Scientist: The target is the TMAO reductase system sensor TorS from Cognatishimia: MLDHQKINQLRNDLGAEGFAEIVDIFYEEVEEVFGRIQNDGASGTDMHFLKGSGANVGFAAFSKTCQIAEHSLNEGAQADLDAVRSSFYQSKQAFVAEFLEDQS

The starting nanobody, numbered sequentially, is: QVQLQESGGGLVQAGGSLRLSCAASGTISRANLFGWYRQAPGKERELVAGIFSRGSLNYADSVKSRFTISRDNAKNTVYLQMNSLKPEDTAVYYCAARNILDPEYDYWGQGTQVTVSS

Co-folded model of the target and the binder:
């Protein structure tokens, strides 16, 4: 679900406050993409963005799901957008349980 | 396209001070981190001091209380005031404007050498 080594390395590299700010920005940007694709449909570019940002913050399962969706869209097939959304919220729940409770 | 122009490096004796400047050409509105990294020989590049887009600051533990990062938004410039310099601060210092969430938005200066003699 989560890449624990990536998350810990990023938090150490950015500091606690900087890392928390980056995670908040990540949540907001994902929600903005979700809102837009709900109305206008998803593109391979949308999934490429989510894949990259998810990998960078250590949301490994979310990033993998976005990669699969990106591939489908780039080949002209339908993407499983419900899986994309579900993997994000499952990863967010795991992140709160594993990292924010340990930080409080 | 963003270009970063660094200045202010050099040779200084331990206990001395230097001020680094980095001016960005073009908009960096997509950057969520603007600041300074350093890389000593044989070591990995590390964040020395960073200003995050919503106002959070970070300093590496080894430079806290000695280094101060500041930004002049009108000049699109970030500064690093380095006081009480130590030989272990010797490194190439890189200015960076990065979007941590977008690996393709990753701009770096050419680097400026800071050398602290004992």
């Amino acid at each position: 679900m989560l890449d624990h080594q990536k998350i810990n390395q990023l938090r150490n590299d950015l500091g606690a406050e900087g890392f928390a700010e980056i995670v908040d920005i990540f949540y907001e940007e994902v929600e903005e993409v979700f809102g837009r694709i709900q109305n206008d449909g998803a593109s391979g570019t949308d999934m490429h963005f989510l894949k990259g940002s998810g990998a960078n913050v250590g949301f490994a399962a979310f990033s993998k799901t976005c990669q699969i969706a990106e591939h489908s869209l780039n080949e002209g097939a339908q993407a499983d957008l419900d899986a994309v959304r579900s993997s994000f919220y499952q990863s967010k729940q795991a992140f709160v349980a594993e990292f924010l409770e340990d930080q409080s | 396209q963003v270009q970063l122009q660094e200045s202010g490096g050099g040779l200084v004796q331990a206990g001395g001070s230097l001020r680094l400047s980095c001016a960005a050409s073009g908009t960096i509105s997509r950057a969520n981190l603007f600041g300074w990294y350093r890389q000593a020989p044989g070591k990995e590049r590390e964040l020395v001091a960073g200003i995050f887009s919503r106002g959070s600051l970070n300093y590496a533990d080894s430079v806290k209380s000695r280094f101060t990062i500041s930004r002049d938004n009108a000049k699109n410039t970030v500064y690093l005031q380095m006081n009480s310099l130590k030989p272990e601060d010797t490194a190439v210092y890189y200015c960076a404007a990065r979007n941590i969430l977008d690996p393709e938005y990753d701009y770096w200066g050419q680097g400026t050498q800071v050398t602290v003699s004992s």

Colleague: All structures and binding effects here are computed estimates, untested by experiment.

Scientist: In the binder, CDR1's Asn32 rests on target Ile22, and CDR3's Asp102 grazes target Asn56. N32D+D102T: keep or toss?

Colleague: Toss; predicted binding worsens. Asp32 still meets target Ile22 and Thr102 reaches target Phe49, but binder Leu101 loses Ile22. Charge beside a hydrophobic side chain may be costly, though neither mutation is isolated.

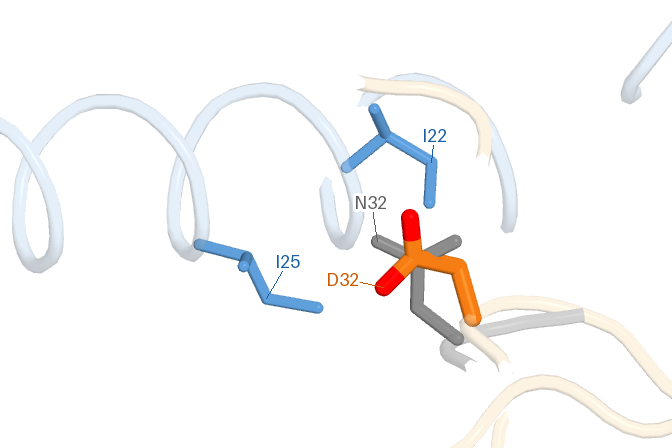
N32D beside target Ile22 and Ile25, with the old side chain gray, the new orange and target residues blue. Only one of the repeated predictions is pictured each time, with dashes for its possible hydrogen bonds; the text goes by what most predictions agree on, which may be fewer bonds.

Scientist: CDR2's Ser56 touches target Glu17 and hydrogen-bonds to Glu21. CDR3's Ile100 contacts target Leu10, Leu14 and Ile22, its backbone bonding to Asn56. Does S56P+I100L favour binding?

Colleague: It disfavours it in the model. Pro56 loses both hydrogen bonds to target Glu21, and Leu100 misses target Leu10. Proline lacks both a hydroxyl and a backbone NH, which plausibly contributes.

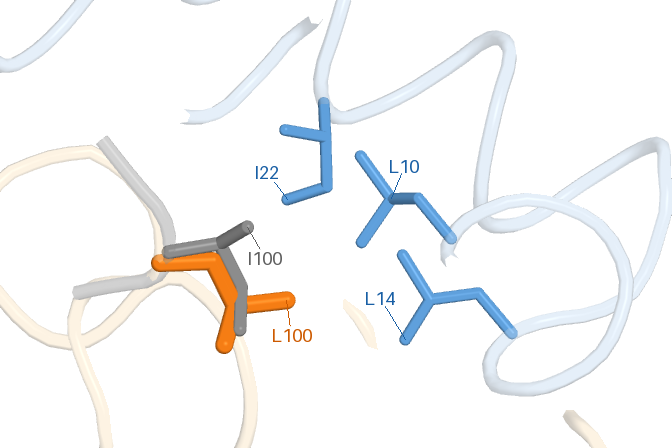
I100L with target Leu10, Leu14 and Ile22.

Scientist: CDR3's Pro103 only brushes target Asn56. Could P103I give a tighter hold?

Colleague: Yes, a tighter hold is predicted, making this the incumbent, our best so far. Ile103 also just brushes that asparagine, so contacts don't explain the gain. Removing proline may let the loop settle better.

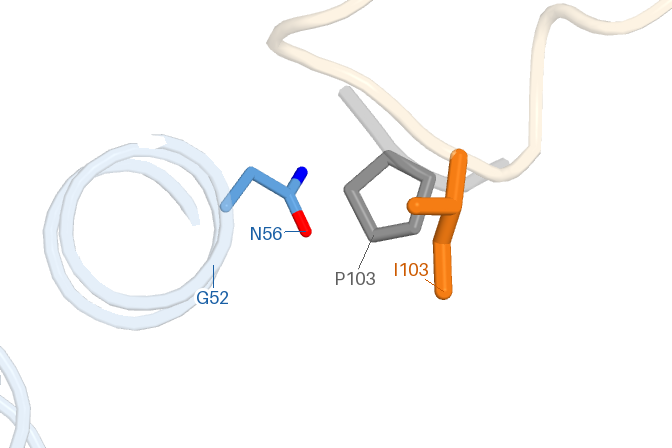
P103I with target Gly52 and Asn56.

Scientist: CDR3's Leu101 nestles against target Ile22, Ile25, Phe26 and Ser53, with a backbone bond to Asn56. Does L101F gain or lose affinity?

Colleague: It loses much predicted affinity. Phe101 adds target Glu29 and Val57, but binder Ser53 and Arg54 lose their backbone bonds to target Glu21. The larger ring may nudge CDR2 out of place.

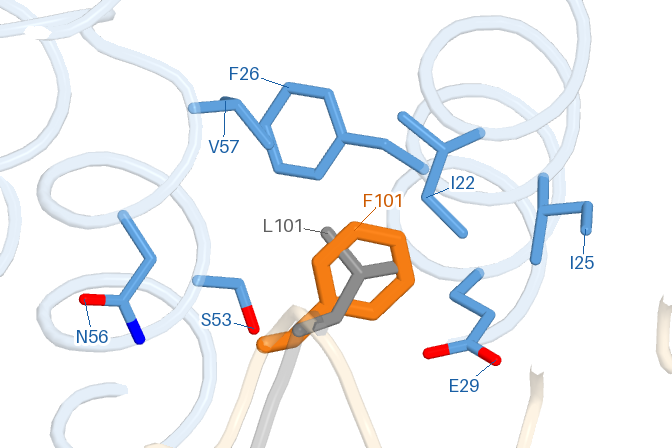
L101F with target Ile22, Ile25, Phe26 and Glu29.

Scientist: CDR2's Gly55 and Leu57 skim target Glu21 and Glu17, respectively. How does G55Y+L57V+L101F affect recognition?

Colleague: Predicted recognition suffers badly, and no reliable pose emerges. Phe101 already hurts alone, so the other mutations can't be judged.

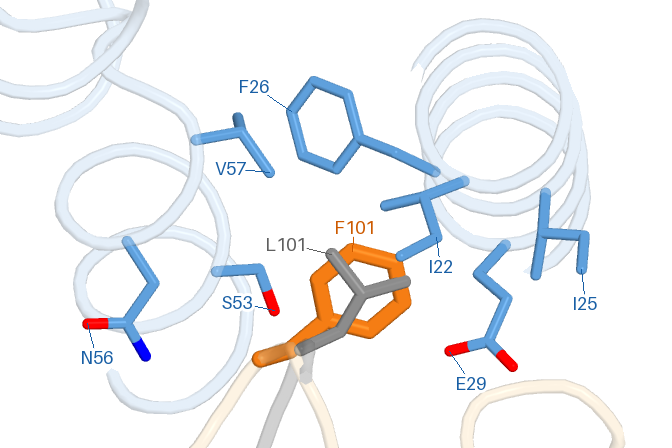
L101F with target Ile22, Phe26 and Val57.

Scientist: CDR2's Phe52 lies across target Leu14, Gly18 and Ile22, while Leu101 occupies its hydrophobic patch. What does F52W+L101W do?

Colleague: It greatly weakens predicted binding, leaving the binder's placement uncertain. Two tryptophans may be too bulky against these helices.

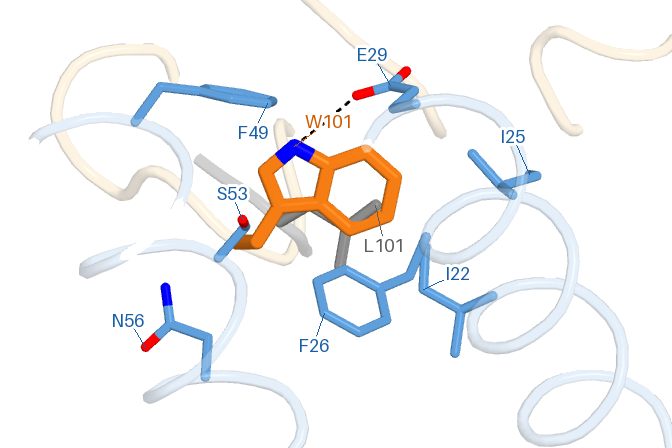
L101W with target Ile22, Ile25 and Phe26.

Scientist: Phe52 covers that same surface, and Ser56 bonds to target Glu21. F52M+S56G: keep or toss?

Colleague: Toss; modelled binding worsens sharply. Met52 touches target Glu21 and Ile22 but leaves Leu14 and Gly18, while Gly56 retains only the backbone bond to Glu21. Losing either the ring or the hydroxyl could matter.

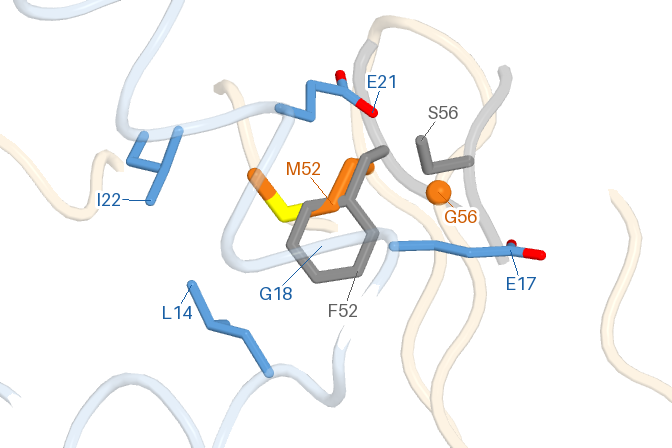
F52M+S56G with target Leu14, Gly18, Glu21 and Ile22.

Scientist: Asp102 makes only glancing contact with target Asn56. Does D102G favour binding?

Colleague: The prediction disfavours it. Gly102 gains backbone bonds to target Ser53 and Asn56, but binder Ser53 and Arg54 lose theirs to target Glu21, and binder Phe52 leaves target Leu14. CDR3's gain seems to come at CDR2's expense.

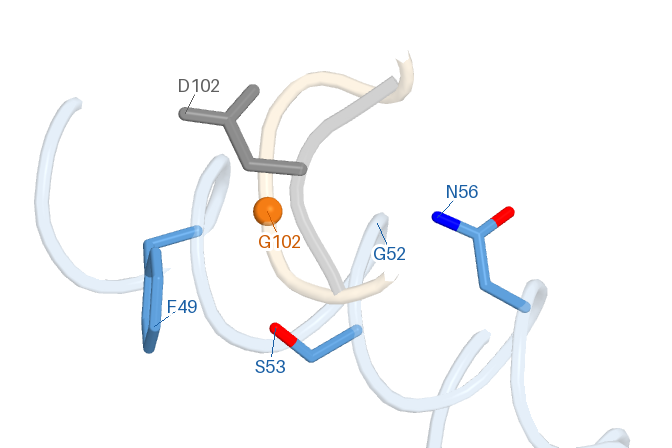
D102G with target Phe49, Gly52, Ser53 and Asn56.

Scientist: Gly55 sits at the edge of target Glu21. Could G55K tighten the hold?

Colleague: No, the computed hold is far looser. Lys55 forms no salt bridge and merely grazes target Leu14. Contacts rearrange, with binder Asn32 losing target Ile22 and binder Arg54 losing target Ile25. The CDR2 turn may need glycine's backbone freedom.

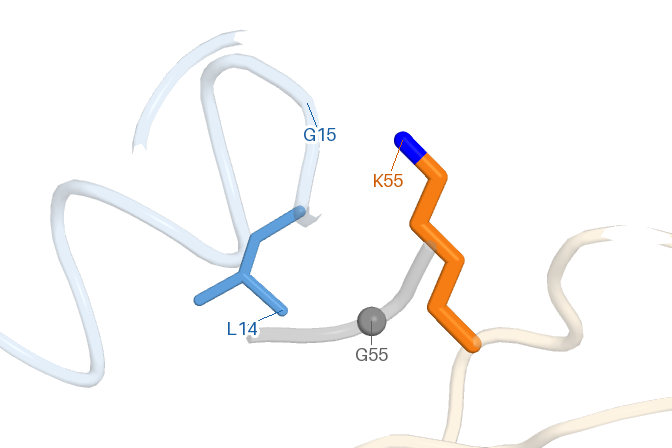
G55K near target Leu14 and Gly15, with the old binder overlaid on the new pose.

Scientist: CDR1's Leu33 scarcely reaches target Leu14, and Ser56 bonds to target Glu21. Does L33R+S56P gain or lose affinity?

Colleague: Predicted affinity falls steeply, with no dependable pose. Proline again removes hydrogen-bond donors, and arginine may sit poorly beside a leucine.

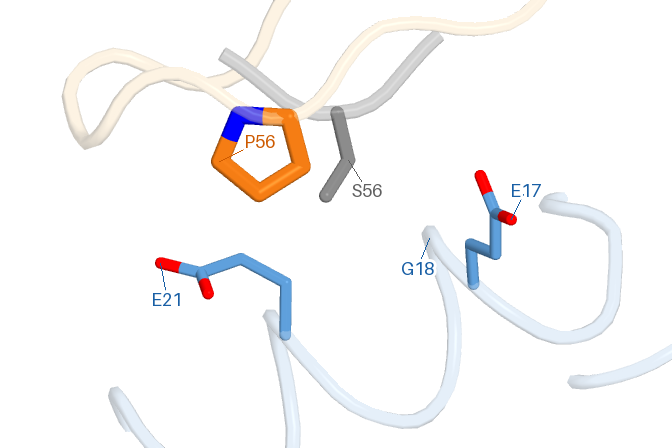
S56P with target Glu17, Gly18 and Glu21.

Scientist: Phe52 and Leu101 both press on target Ile22, and Gly55 borders target Glu21. What happens to recognition with F52G+G55D+L101V?

Colleague: It suffers severely in the model. All three new residues make only faint contact. Shrinking two hydrophobic anchors probably leaves the helices uncovered, and Asp55 brings negative charge near target Glu17 and Glu21.

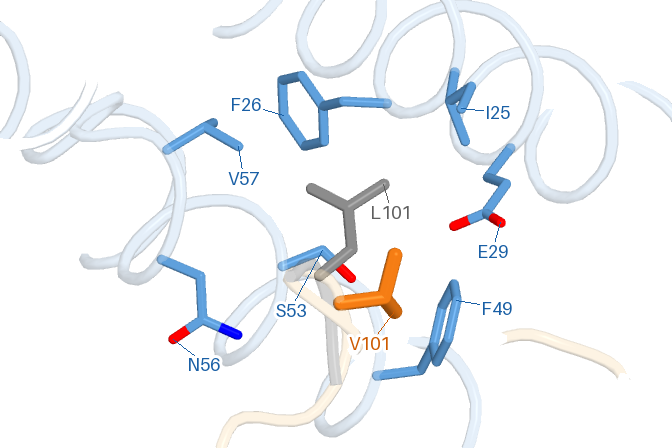
L101V with target Glu29, Ser53 and Asn56.

Scientist: CDR2's Arg54 contacts target Glu21 and Ile25 and salt-bridges Glu28. Gly55 adjoins it, and Ile100 spans target Leu10, Leu14 and Ile22. What does R54Y+G55L+I100V do?

Colleague: It weakens predicted binding considerably, and the pose shifts. Tyr54 has no stable contact, Leu55 meets target Glu17, and Val100 keeps only target Ile22. Lost charge pairing, turn flexibility and hydrophobic reach could all contribute.

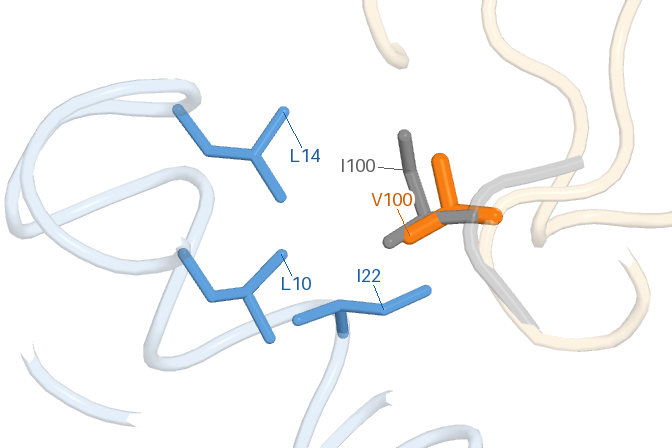
I100V with target Leu10, Leu14 and Ile22.

Scientist: Leu33 grazes target Leu14, while Ser56 touches target Glu17 and bonds twice to Glu21. L33F+S56T: keep or toss?

Colleague: Keep; predicted binding improves, giving a new incumbent. Thr56 preserves both bonds, Phe33 still only grazes target Leu14, and binder Leu101 gains target Val57, though binder Ile100 loses target Leu10. Threonine may steady the loop while retaining a hydroxyl, but the credit can't be divided.

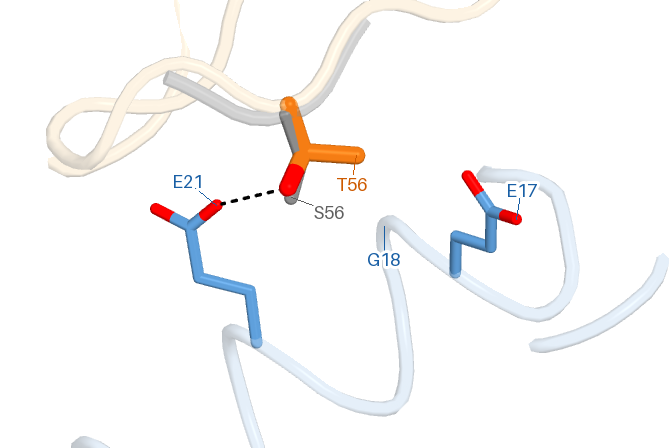
S56T with target Glu17, Gly18 and Glu21.

Scientist: Phe52 now covers target Leu14, Gly18, Glu21 and Ile22, and Leu101 meets target Ile22, Ile25, Phe26 and Val57. Does F52K+L101D favour binding?

Colleague: The model strongly disfavours it and finds no convincing pose. Burying charges against these largely nonpolar surfaces is probably expensive.

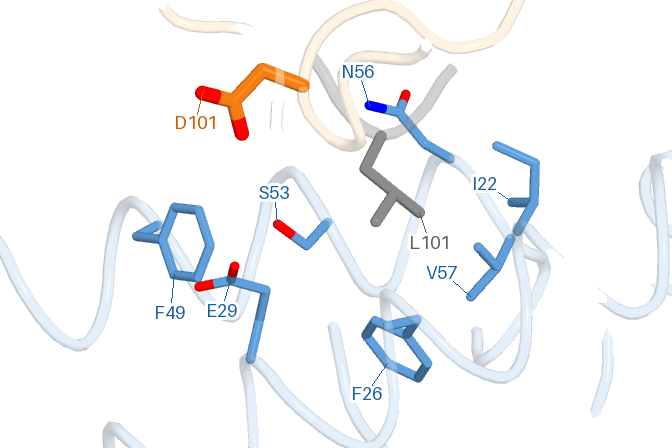
L101D with target Ile22, Phe26 and Val57.

Scientist: With Leu101 in that same patch, could L101I alone tighten the hold?

Colleague: No, the predicted hold is much looser, without a trustworthy pose. Isoleucine is equally large and hydrophobic but branches nearer the backbone. There are no reliable contacts to explain the drop.

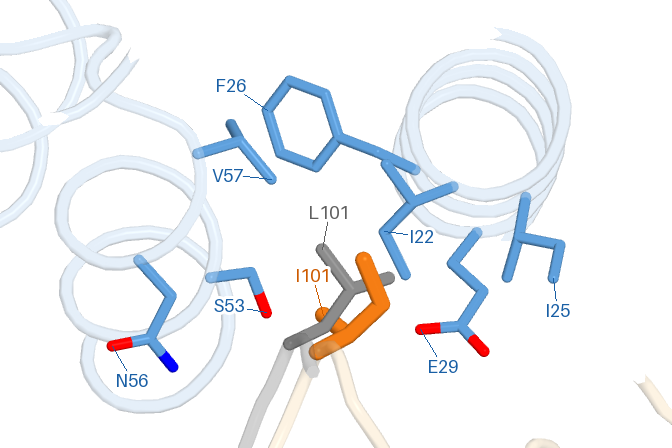
L101I with target Ile22, Ile25 and Phe26.

Scientist: CDR1's Ile28 and CDR3's Asp106 have no steady target contact, unlike Leu101. Does I28T+L101I+D106E gain or lose affinity against the incumbent?

Colleague: It gains predicted affinity and becomes the incumbent. Ile101 meets target Ile22, Ile25, Phe26 and Ser53, keeping the backbone bond to Asn56. Binder Phe33 now settles on target Leu14, and binder Ile103 on target Asn56. Since L101I alone fares badly, Thr28, Glu106 or both seem to help indirectly, perhaps through loop shape, as neither holds the target.

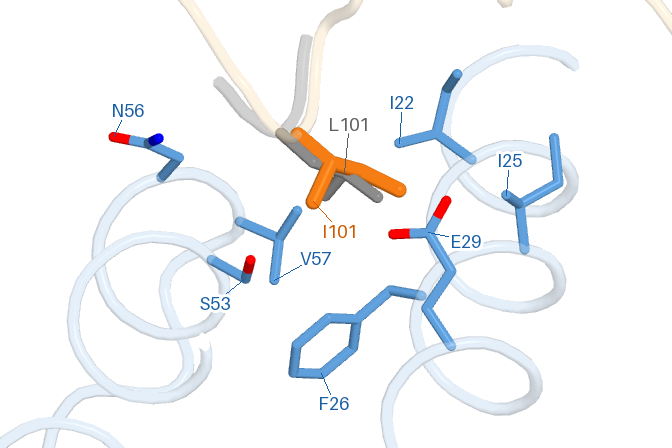
L101I with target Ile22, Ile25, Phe26 and Ser53.

Scientist: Phe52 still reaches target Leu14, and binder Ser53 makes a backbone bond to target Glu21. How does F52L+S53T affect recognition?

Colleague: Modelled recognition suffers greatly. Thr53 keeps the bond, but Leu52 and binder Ile100 both lose target Leu14. The ring's reach may be needed there, although threonine could also contribute.

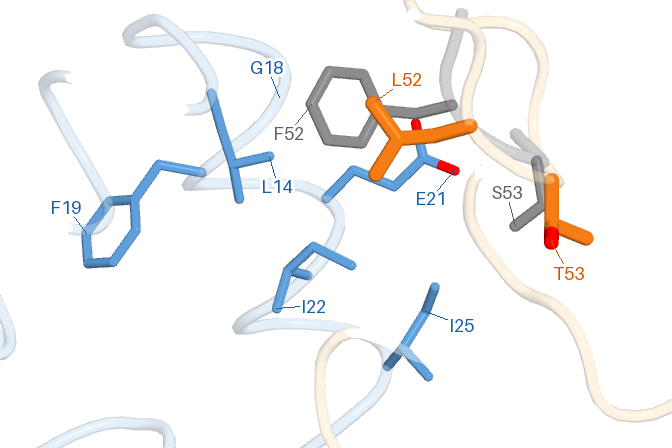
F52L+S53T with target Leu14, Gly18, Glu21 and Ile22.

Scientist: Gly55 skims target Glu21, and Ile100 rests on target Leu14 and Ile22. What does G55S+I100P do?

Colleague: It weakens predicted binding markedly. Both positions keep their contacts, though binder Phe33 slips from target Leu14. That explains little; restricting either loop's backbone may be the cost.

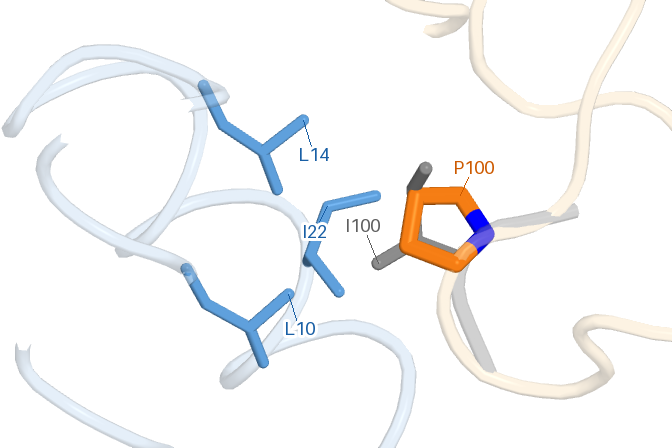
I100P with target Leu10, Leu14 and Ile22.

Scientist: Thr56 bonds to target Glu21, Ile101 fills the patch around target Phe26, and Asp102 brushes target Asn56. T56H+I101Y+D102Y: keep or toss?

Colleague: Toss; predicted binding is far worse and the pose unresolved. Three rings may crowd the interface, consistent with the other aromatics tried at 101.

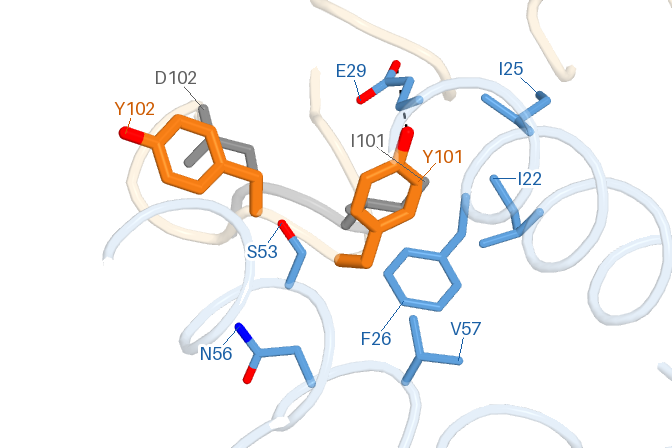
I101Y+D102Y with target Ile22, Phe26 and Asn56.

Scientist: Which design is best overall?

Colleague: The one carrying I28T+L33F+S56T+L101I+P103I+D106E. Its interface is confidently modelled, and its predicted binding is far better than the start's: QVQLQESGGGLVQAGGSLRLSCAASGTTSRANFFGWYRQAPGKERELVAGIFSRGTLNYADSVKSRFTISRDNAKNTVYLQMNSLKPEDTAVYYCAARNIIDIEYEYWGQGTQVTVSS

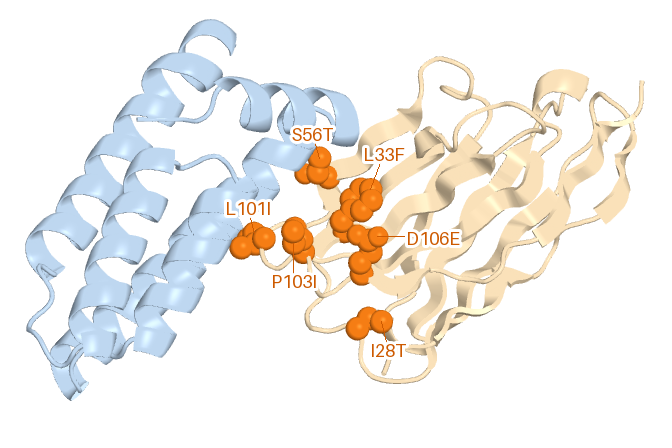
The final complex, with target pale blue, binder pale orange and changed side chains as orange spheres.

Scientist: So what does this target want from a binder?

Colleague: The predictions favour hydrophobic cover for its helices. Binder Phe52 and Ile100 span target Leu14 and Ile22, supported by binder Phe33. Position 101 suits a medium aliphatic side chain against target Ile22, Ile25 and Phe26: leucine, or isoleucine when accompanied by I28T+D106E. Isoleucine is preferred to proline at 103.

They also favour hydrogen bonds to target Glu21, from the binder backbone at 53, 54 and 56 and a small hydroxyl side chain at 56, with binder Arg54 pairing with target Glu28.

The changes to avoid, though many appear only in combination, are replacing Gly55 or Phe52, putting proline at 56 or 100, and putting rings or charge at 101. New contacts seem to count for little when they cost CDR2 its modelled grip on target Glu21.